# Fitting an antibody to an acidic helical surface

How can a binder cover a surface where carboxylates sit among leucine, proline and tryptophan side chains, with arginines nearby? Burying the nonpolar groups is favorable, but charged groups stripped of water need new partners. This is the problem posed by a largely helical site on a bacterial DUF4286 family protein, and the binder is an antibody Fv. All complexes here are computer models, and all outcomes are predictions drawn from them rather than measurements.

Target: MTEARGLLLVMIDIEPEHEEEFNRWYDEEHLPERLHCAGFLNARRFVAVEGSPKYLAIYELESAAVLEDEAYKRIEPPSTWTTRISRHFVSSLRNVYVEITPPPAPEPPVAQRP

Starting Fv: VH: EVQLQESGPSLVKPSQTLSLTCSVTGDDITYFSWSWIRKFPGNKLEYMGYIDYRGDTYYHPSLKSRISITRDTSKNQYYLQLNSVTTEDTATYYCASGLPYVWGAGTTVTVSS VL: DIVLTQSPATLSVTPGDSVSLSCRASQSVGSSLHWYQQKSHESPRLLIKYADSLGSGIPSRFSGSGSGTDFTLSINSVETEDFGMYFCQQGRNQRTTFGGGTKLEIK

The predicted pose of the binder on its target:
């Protein structure tokens, strides 16, 4: 049985004088740390050309339940760097979603292999 | 701006321990993961291991019996020890932070009698 | 380990040519593929992060594309300062790996 795909969405506005450090923190520590957890399928970051918050991160998850796994719980407590940089967030939003459009039929043979 | 600088001997005899220091400026080493990578003659890069912001280490299995990575947070430095070196350990050694890496300047170590 | 295969091993070009360098992963790395340049006697320099995002201070003649297993670094109108080694690296796993490199040299 395949659970629905999950999505972790994070949006952040950062104080401008801390923006360079914020982008370094995301690219060098925060995003790879999440990607190394089992069930994190992909991660992408975006900068707004219109609207706010200015920064968006999207993580594709095998399912929303991934966030309850021990791998994620081990890295969920903030690092020293996360603690420092998060003091400079002007606003933030963190939402977890489940996919409601049907996924494409599985091609690979794991569960359905003849 | 984070800057990394390797230091240590340029020549080490076989069977000895290679010891290198990475001096970090521009940020506190408790904020990143800190890696050692080496480049062999012939331009092959090999990831060796890292120490993370908690002080936990991860080593490439091929080196696990010989490698040690440690840090001194009061000096803002981290260290590589590679035991029982042979001429095959001749390489340029880099410290690096984060992922994707920000690289140090590199230091060339020759293992020779 | 995820094996990264770079091709060609050597690419000989005249300044002004446009070129593409290939990196192929043995299994999907999503977008976690980075490109570095290393000139003689220098440390590696980040060119492209996360498949297609230009590194800080990198000229716009460099670009990256791809996802999953097939990745390309493109250099539009090669300049003489661009000659050197190019490496790809996957960051999908803690046990990161590098490609064997492509040497870009003057024809």
């Amino acid at each position: 049985m395949t659970e629905a795909r999950g999505l972790l969405l994070v949006m952040i506005d950062i104080e401008p004088e801390h923006e360079e450090e914020f982008n370094r923190w995301y690219d060098e520590e925060h995003l790879p740390e999440r990607l190394h957890c089992a069930g994190f399928l992909n991660a992408r970051r975006f900068v707004a050309v219109e609207g706010s918050p200015k920064y968006l991160a999207i993580y594709e998850l095998e399912s929303a339940a991934v966030l309850e796994d021990e791998a994620y719980k081990r890295i969920e407590p903030p690092s020293t760097w996360t603690t420092r940089i998060s003091r400079h967030f002007v606003s933030s939003l963190r939402n977890v979603y489940v996919e409601i459009t049907p996924p494409p039929a599985p091609e690979p043979p794991v569960a359905q292999r003849p | 701006e984070v800057q990394l600088q390797e230091s240590g001997p340029s020549l080490v005899k076989p069977s000895q321990t290679l010891s290198l220091t990475c001096s970090v400026t521009g940020d506190d080493i408790t904020y990143f993961s800190w890696s050692w990578i080496r480049k062999f003659p012939g331009n092959k890069l090999e990831y060796m291991g890292y120490i993370d912001y908690r002080g936990d280490t991860y080593y490439h299995p091929s080196l696990k019996s010989r490698i040690s990575i440690t840090r001194d947070t009061s000096k803002n430095q981290y260290y590589l020890q590679l035991n029982s070196v042979t001429t095959e350990d001749t390489a340029t050694y880099y410290c690096a932070s984060g992922l994707p890496y920000v690289w140090g300047a590199g230091t060339t170590v020759t293992v020779s009698s | 380990d995820i094996v990264l295969t770079q091709s060609p091993a050597t690419l000989s070009v005249t300044p002004g040519d446009s070129v593409s360098l290939s990196c192929r992963a043995s299994q999907s790395v999503g977008s976690s593929l980075h490109w570095y340049q290393q000139k003689s006697h220098e440390s590696p320099r980040l060119l492209i992060k996360y498949a297609d995002s230009l590194g800080s201070g990198i000229p716009s003649r460099f670009s990256g594309s791809g996802s999953g297993t097939d990745f390309t670094l493109s250099i539009n109108s090669v300049e003489t300062e661009d000659f050197g080694m190019y490496f790809c690296q996957q960051g999908r796993n803690q046990r990161t790996t590098f490609g064997g490199g492509t040497k870009l040299e003057i024809k």

Binder residues are marked HC (heavy chain) or LC (light chain), and unmarked residues belong to the target. Numbering is sequential along each chain, not by an antibody scheme. Each variant is built on, and compared with, the best design so far, called the incumbent.

At the start, HC Tyr31 and HC Phe32 lie against Trp81, and HC Leu99 covers Pro32. LC Lys49 and LC Tyr50 engage Asp27, while LC CDR3 reaches Leu35, His36 and Phe40.

## The light-chain edge and the helix face

What happens on changing LC Ser31 to Asp and LC Asn93 to Phe?

Result: The pair is predicted to destabilize the complex. LC Ser31 hydrogen-bonds to Arg44 and, through its backbone, to Asn42, while LC Asn93 only grazes His36. An aspartate might seem a natural partner for Arg44, but the variant has no reliable pose, and neither change can be blamed alone.

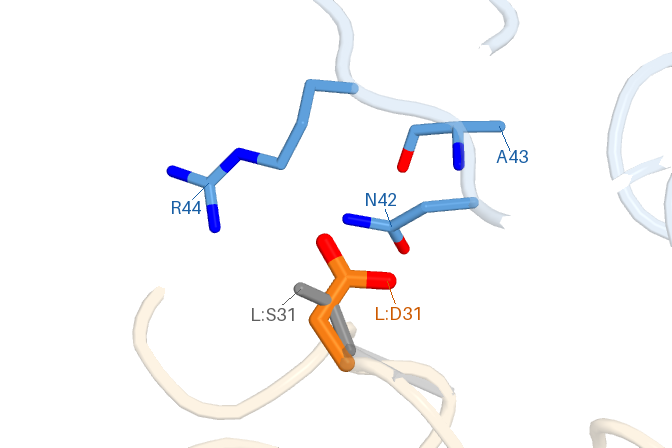
LC Ser31 to Asp, overlaid on the earlier pose near Asn42 and Arg44, with the old side chain gray, the new one orange and target residues blue. The close-ups each come from a single predicted structure, whose polar contacts are dashed; the text counts only contacts that most of the models share.

How does the design respond to HC Ser33 to Tyr with HC Gly98 to Tyr?

Result: This is a predicted gain, and the variant becomes the incumbent. HC Ser33 has no lasting contact, and HC Gly98 just brushes Glu28. Now HC Tyr33 lies against Glu29 and Glu33 and hydrogen-bonds to the latter, while HC Tyr98 covers Pro32 and His36 and hydrogen-bonds to His36. Tyrosine plausibly suits this face because it offers both a broad ring and a polar tip. The gain comes even though HC Tyr53 and HC Arg54 give up their bonds to Glu33.

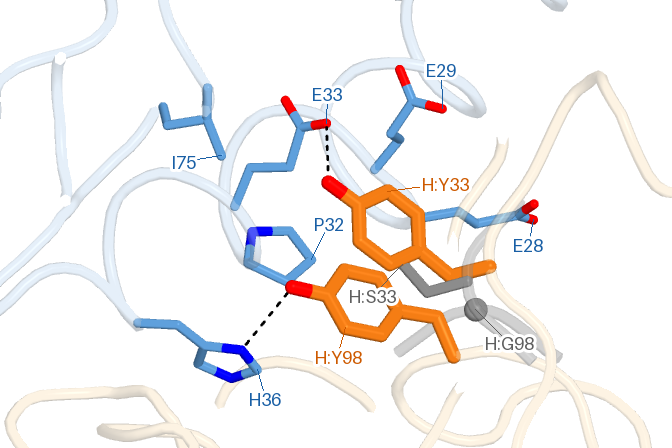
HC Ser33 to Tyr and HC Gly98 to Tyr near Glu29, Pro32, Glu33 and His36, with the old binder overlaid on the new pose.

What about HC Asp56 to Val together with LC Asn93 to Tyr?

Result: These are predicted to stabilize the complex, and both carry forward. HC Val56 makes no lasting contact, so the aspartate's salt bridge to Arg74 disappears. LC Tyr93 forms a backbone hydrogen bond to His36, and HC Asp27 gains a salt bridge to Arg84. The credit cannot be divided, but the Arg74 bridge appears dispensable, as exposed ion pairs often are.

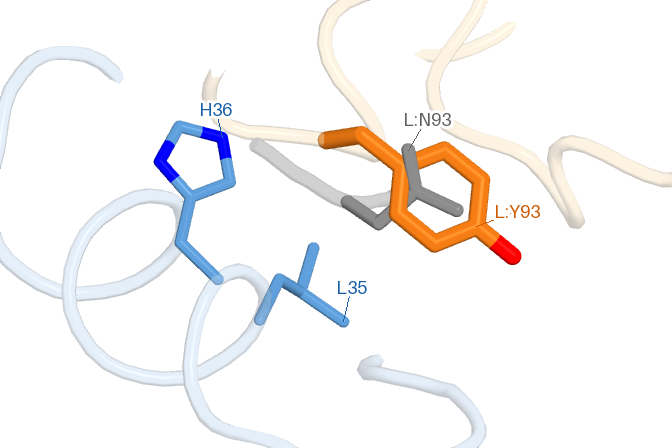
LC Asn93 to Tyr beside Leu35 and His36.

## The heavy-chain aromatics and the light-chain loops

What follows from HC Phe32 to Tyr plus LC Gln94 to Gly?

Result: The prediction is a large loss. In the incumbent, HC Phe32 rests on Trp81 and LC Gln94 on His36. One change adds a hydroxyl to a packed ring and the other deletes a side chain. With no dependable pose, this variant cannot separate their effects.

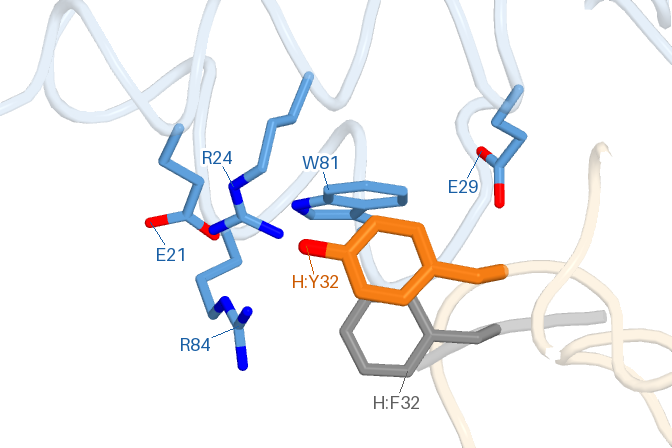
HC Phe32 to Tyr, overlaid on the earlier pose near Glu29, Trp81 and Arg84.

What does HC Tyr98 to Gln do?

Result: It is predicted to destabilize the complex greatly. The tyrosine covers Pro32 and hydrogen-bonds to His36, whereas the glutamine variant finds no clear binding position. Glutamine can also form hydrogen bonds, so the missing ingredient is probably the flat ring against proline.

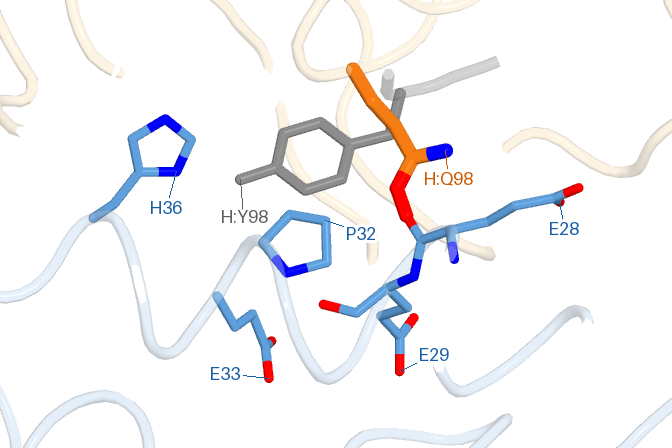
HC Tyr98 to Gln near Pro32 and His36.

And HC Phe32 to Pro?

Result: A large loss is predicted. The ring that meets Trp81 is gone, and no trustworthy pose emerges. Proline also restricts the backbone and lacks an amide hydrogen, so it may distort HC CDR1 as well.

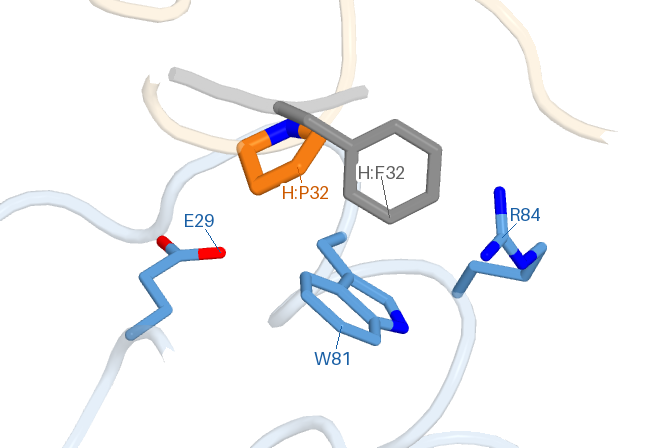
HC Phe32 to Pro near Glu29, Trp81 and Arg84.

How does HC Tyr101 to Phe fare?

Result: The change is predicted to destabilize the complex severely. HC Tyr101 lies against Glu28, and removing only its hydroxyl leaves the model without a settled pose. A wholly nonpolar ring may be a poor neighbor for Asp27 and Glu28, though the contacts do not establish this.

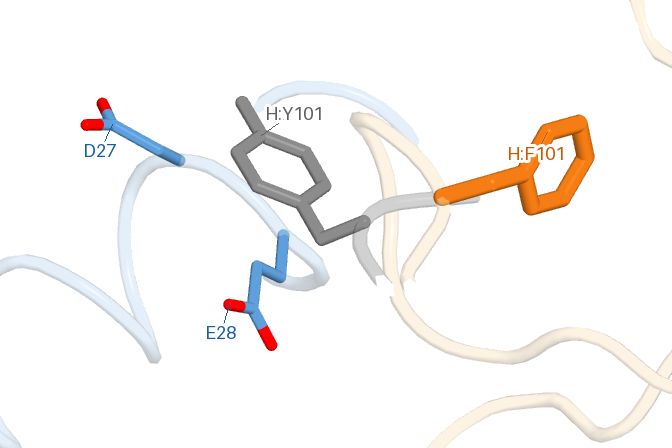
HC Tyr101 to Phe, overlaid on the earlier pose beside Asp27 and Glu28.

What is the effect of LC Ser32 to Arg with LC Gln94 to Lys?

Result: Together they give a large predicted loss. LC Ser32 lightly touches Leu35, LC Gln94 rests on His36, and the variant cannot be placed reliably. Although the site is acidic overall, these long cations replace residues facing leucine and histidine, which may leave their charges without partners.

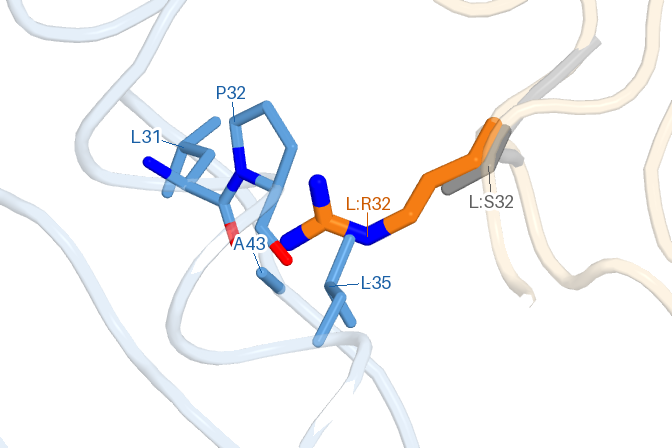
LC Ser32 to Arg, overlaid on the earlier pose near Leu31, Pro32 and Leu35.

## Around Trp81 and His36

What comes of changing HC Phe32 to Leu?

Result: The variant is predicted to destabilize the complex substantially. Leucine still touches Trp81, while HC Asp27 switches its salt bridge from Arg84 to Arg24. A hydrophobic contact alone seems insufficient, and the size or flatness of phenylalanine probably matters.

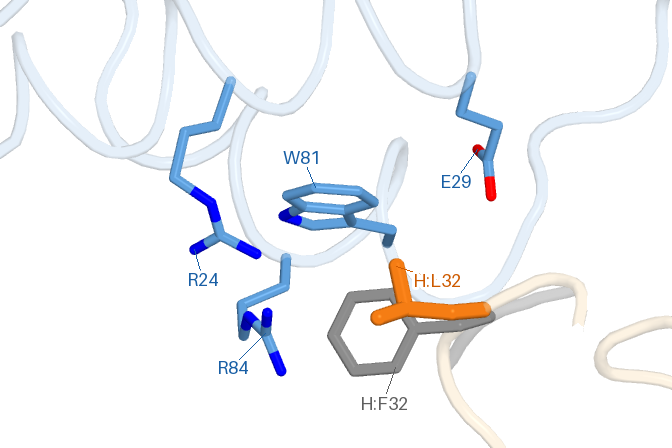
HC Phe32 to Leu among Arg24, Trp81 and Arg84.

What if the changes are HC Phe32 to Thr and HC Tyr33 to Asn?

Result: The predicted loss is large. HC Thr32 still reaches Trp81, but HC Asn33 keeps none of the tyrosine's contacts with Glu29 and Glu33. The binder shifts, and HC Thr30 loses its backbone hydrogen bond to Thr80. Removing two adjacent rings probably leaves the loop too little surface to hold its place.

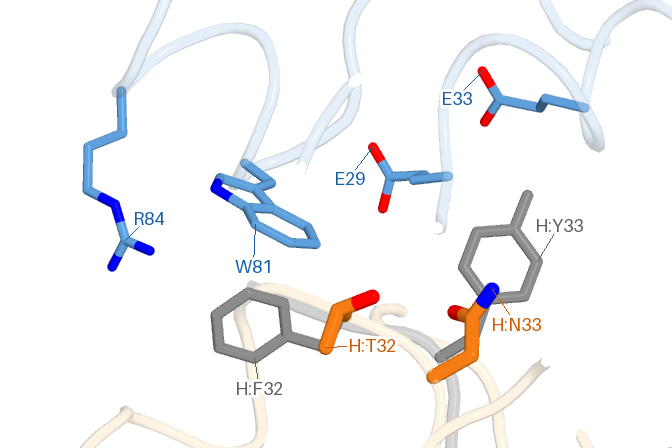
HC Phe32 to Thr and HC Tyr33 to Asn near Glu29, Glu33 and Trp81.

How does LC Gln94 to Gly behave on its own?

Result: It is predicted to destabilize the complex sharply. A backbone-to-backbone hydrogen bond replaces the side chain's packing on His36. Across the interface, HC Asp27 and HC Tyr31 lose Arg84, and HC Thr30 loses Thr80, suggesting that a more flexible LC CDR3 alters how the whole Fv sits. This change could account for the earlier loss alongside HC Phe32 to Tyr, so that tyrosine's own effect remains unknown.

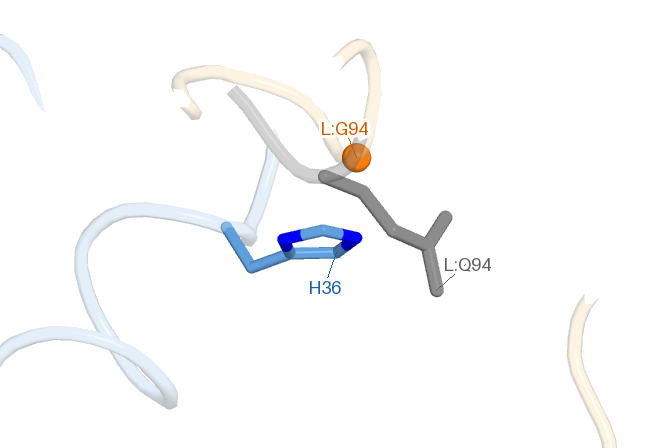
LC Gln94 to Gly beside His36.

What happens with LC Gly91 to Ile?

Result: The outcome is a predicted gain, making this the incumbent. The backbone hydrogen bond to His36 persists, and the new side chain makes no target contact. Elsewhere, HC Phe32 gains packing on Glu28 and Glu29, while HC Asp27 loses its bridge to Arg84. Isoleucine may stiffen the loop or fill space within the Fv, but direct contacts do not explain the gain.

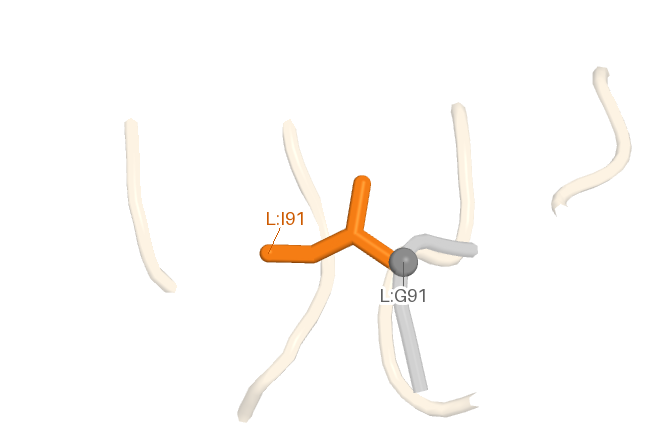
LC Gly91 to Ile, with no target residue near enough to be drawn.

## The acidic face and its rim

What do HC Tyr33 to Arg and LC Arg92 to Trp do together?

Result: They are predicted to destabilize the complex heavily. HC Tyr33 engages Glu29 and Glu33, while LC Arg92 lies along Leu35 and hydrogen-bonds to the backbone of Leu35 and Phe40. The variant yields no credible pose. Arginine could in principle pair with the glutamates, but tryptophan cannot reproduce a guanidinium's array of donors. Either change could be responsible.

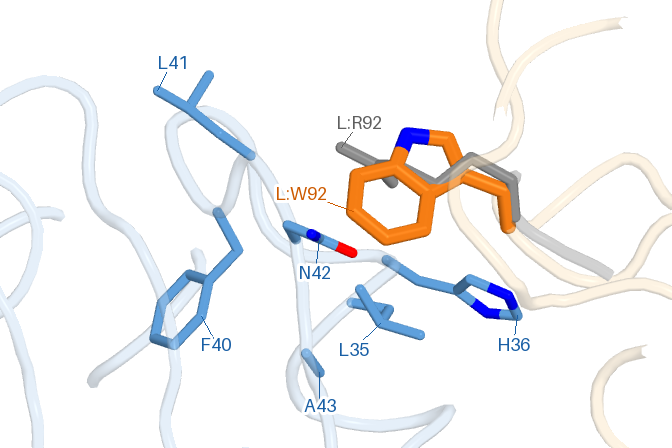
LC Arg92 to Trp, overlaid on the earlier pose near Leu35, His36 and Phe40.

How about HC Tyr53 to Asp with HC Arg54 to Tyr?

Result: This is a large predicted loss. HC Tyr53 rests on Ser79, HC Arg54 skims Arg74, and the variant's placement is uncertain. The pair removes a positive charge and adds a negative one, which may be unfavorable near Glu33.

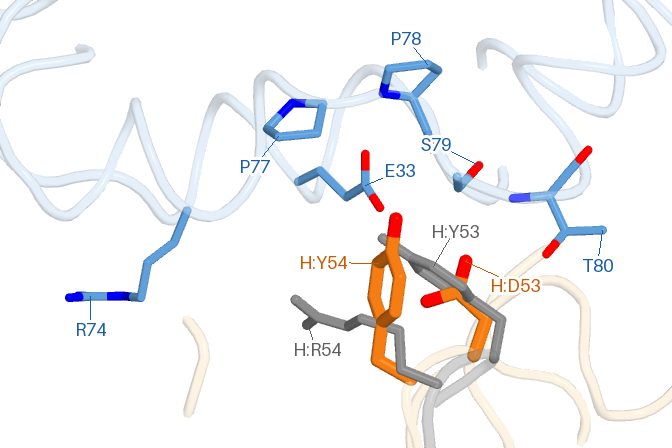
HC Tyr53 to Asp and HC Arg54 to Tyr, overlaid on the earlier pose near Glu33, Arg74 and Ser79.

What follows from HC Tyr101 to Ala?

Result: Alanine is predicted to stabilize the complex, and it joins the incumbent. By this stage the tyrosine packs against Asp27 and Glu28 and hydrogen-bonds to the Asp27 backbone. Alanine keeps only the Glu28 contact. HC Asp27 regains Arg84, and HC Phe32 withdraws from Glu28 and Glu29. Given the phenylalanine result on an earlier incumbent, one reading is that a ring here needs its hydroxyl to offset crowding the acids, while a small side chain avoids the problem.

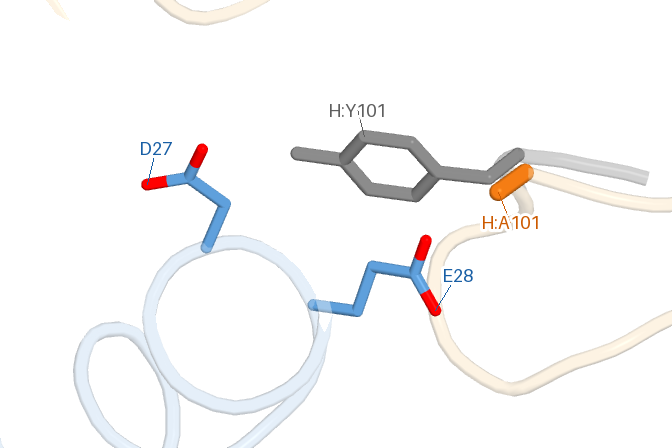
HC Tyr101 to Ala beside Asp27 and Glu28.

What does the single change HC Tyr33 to Thr do?

Result: It brings a predicted loss. Both the packing on Glu29 and Glu33 and the hydrogen bond to Glu33 vanish. Threonine has a hydroxyl but, like serine, appears too short to deliver it to the target.

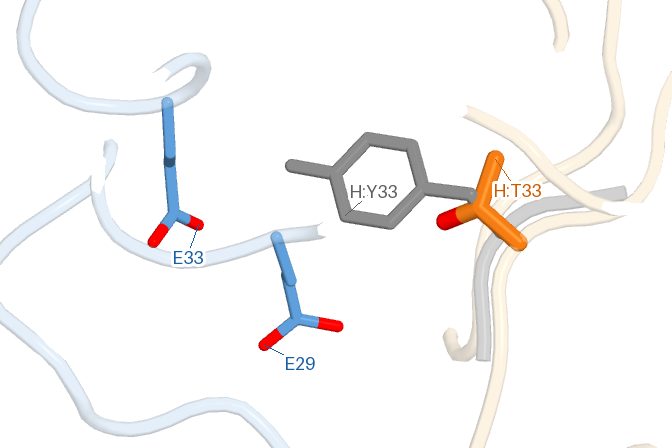
HC Tyr33 to Thr near Glu29 and Glu33.

How does the complex respond to HC Tyr98 to Arg?

Result: Arginine is predicted to destabilize it greatly. The tyrosine now covers Glu29 and Pro32, whereas arginine only grazes Glu28 and Pro32 and forms no salt bridge. HC Ala101 also loses its contact with Glu28. As with glutamine, a flexible polar side chain seems a poor substitute for the ring.

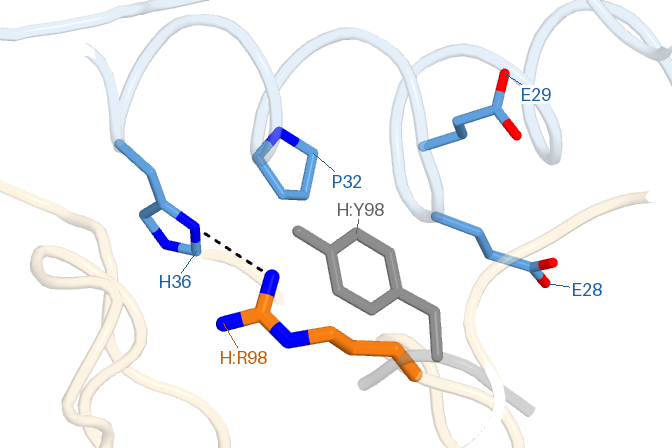
HC Tyr98 to Arg near Glu28, Glu29 and Pro32.

## What this target asks of a binder

The best design combines HC Tyr33, HC Val56, HC Tyr98, HC Ala101, LC Ile91 and LC Tyr93. It has a confidently modeled interface and a large predicted gain over the start.

Final Fv: VH: EVQLQESGPSLVKPSQTLSLTCSVTGDDITYFYWSWIRKFPGNKLEYMGYIDYRGVTYYHPSLKSRISITRDTSKNQYYLQLNSVTTEDTATYYCASYLPAVWGAGTTVTVSS VL: DIVLTQSPATLSVTPGDSVSLSCRASQSVGSSLHWYQQKSHESPRLLIKYADSLGSGIPSRFSGSGSGTDFTLSINSVETEDFGMYFCQQIRYQRTTFGGGTKLEIK

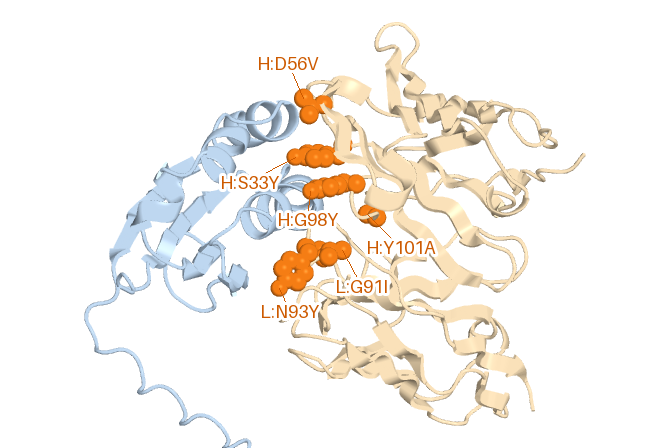
The whole final complex, with the target pale blue, the binder pale orange and side chains that differ from the start as orange spheres.

The predictions favor three aromatic side chains at the heart of the interface: HC Phe32 against Trp81, HC Tyr33 across Glu29 and Glu33, and HC Tyr98 over Glu29 and Pro32. Beside Glu28, they prefer a small alanine at HC 101.

The modeled light chain holds Asp27 with LC Lys49 and LC Tyr50, and the backbone of Leu35 and Phe40 with LC Arg92. Isoleucine is favored over glycine at LC 91, as is glutamine at LC 94, although neither side chain has a steady target contact in the final model.

The predictions argue against replacing the central rings with smaller or more flexible side chains, putting phenylalanine at HC 101, and adding charge simply because the target carries the opposite one. On this acidic surface, they favor close aromatic packing with a well-placed hydroxyl.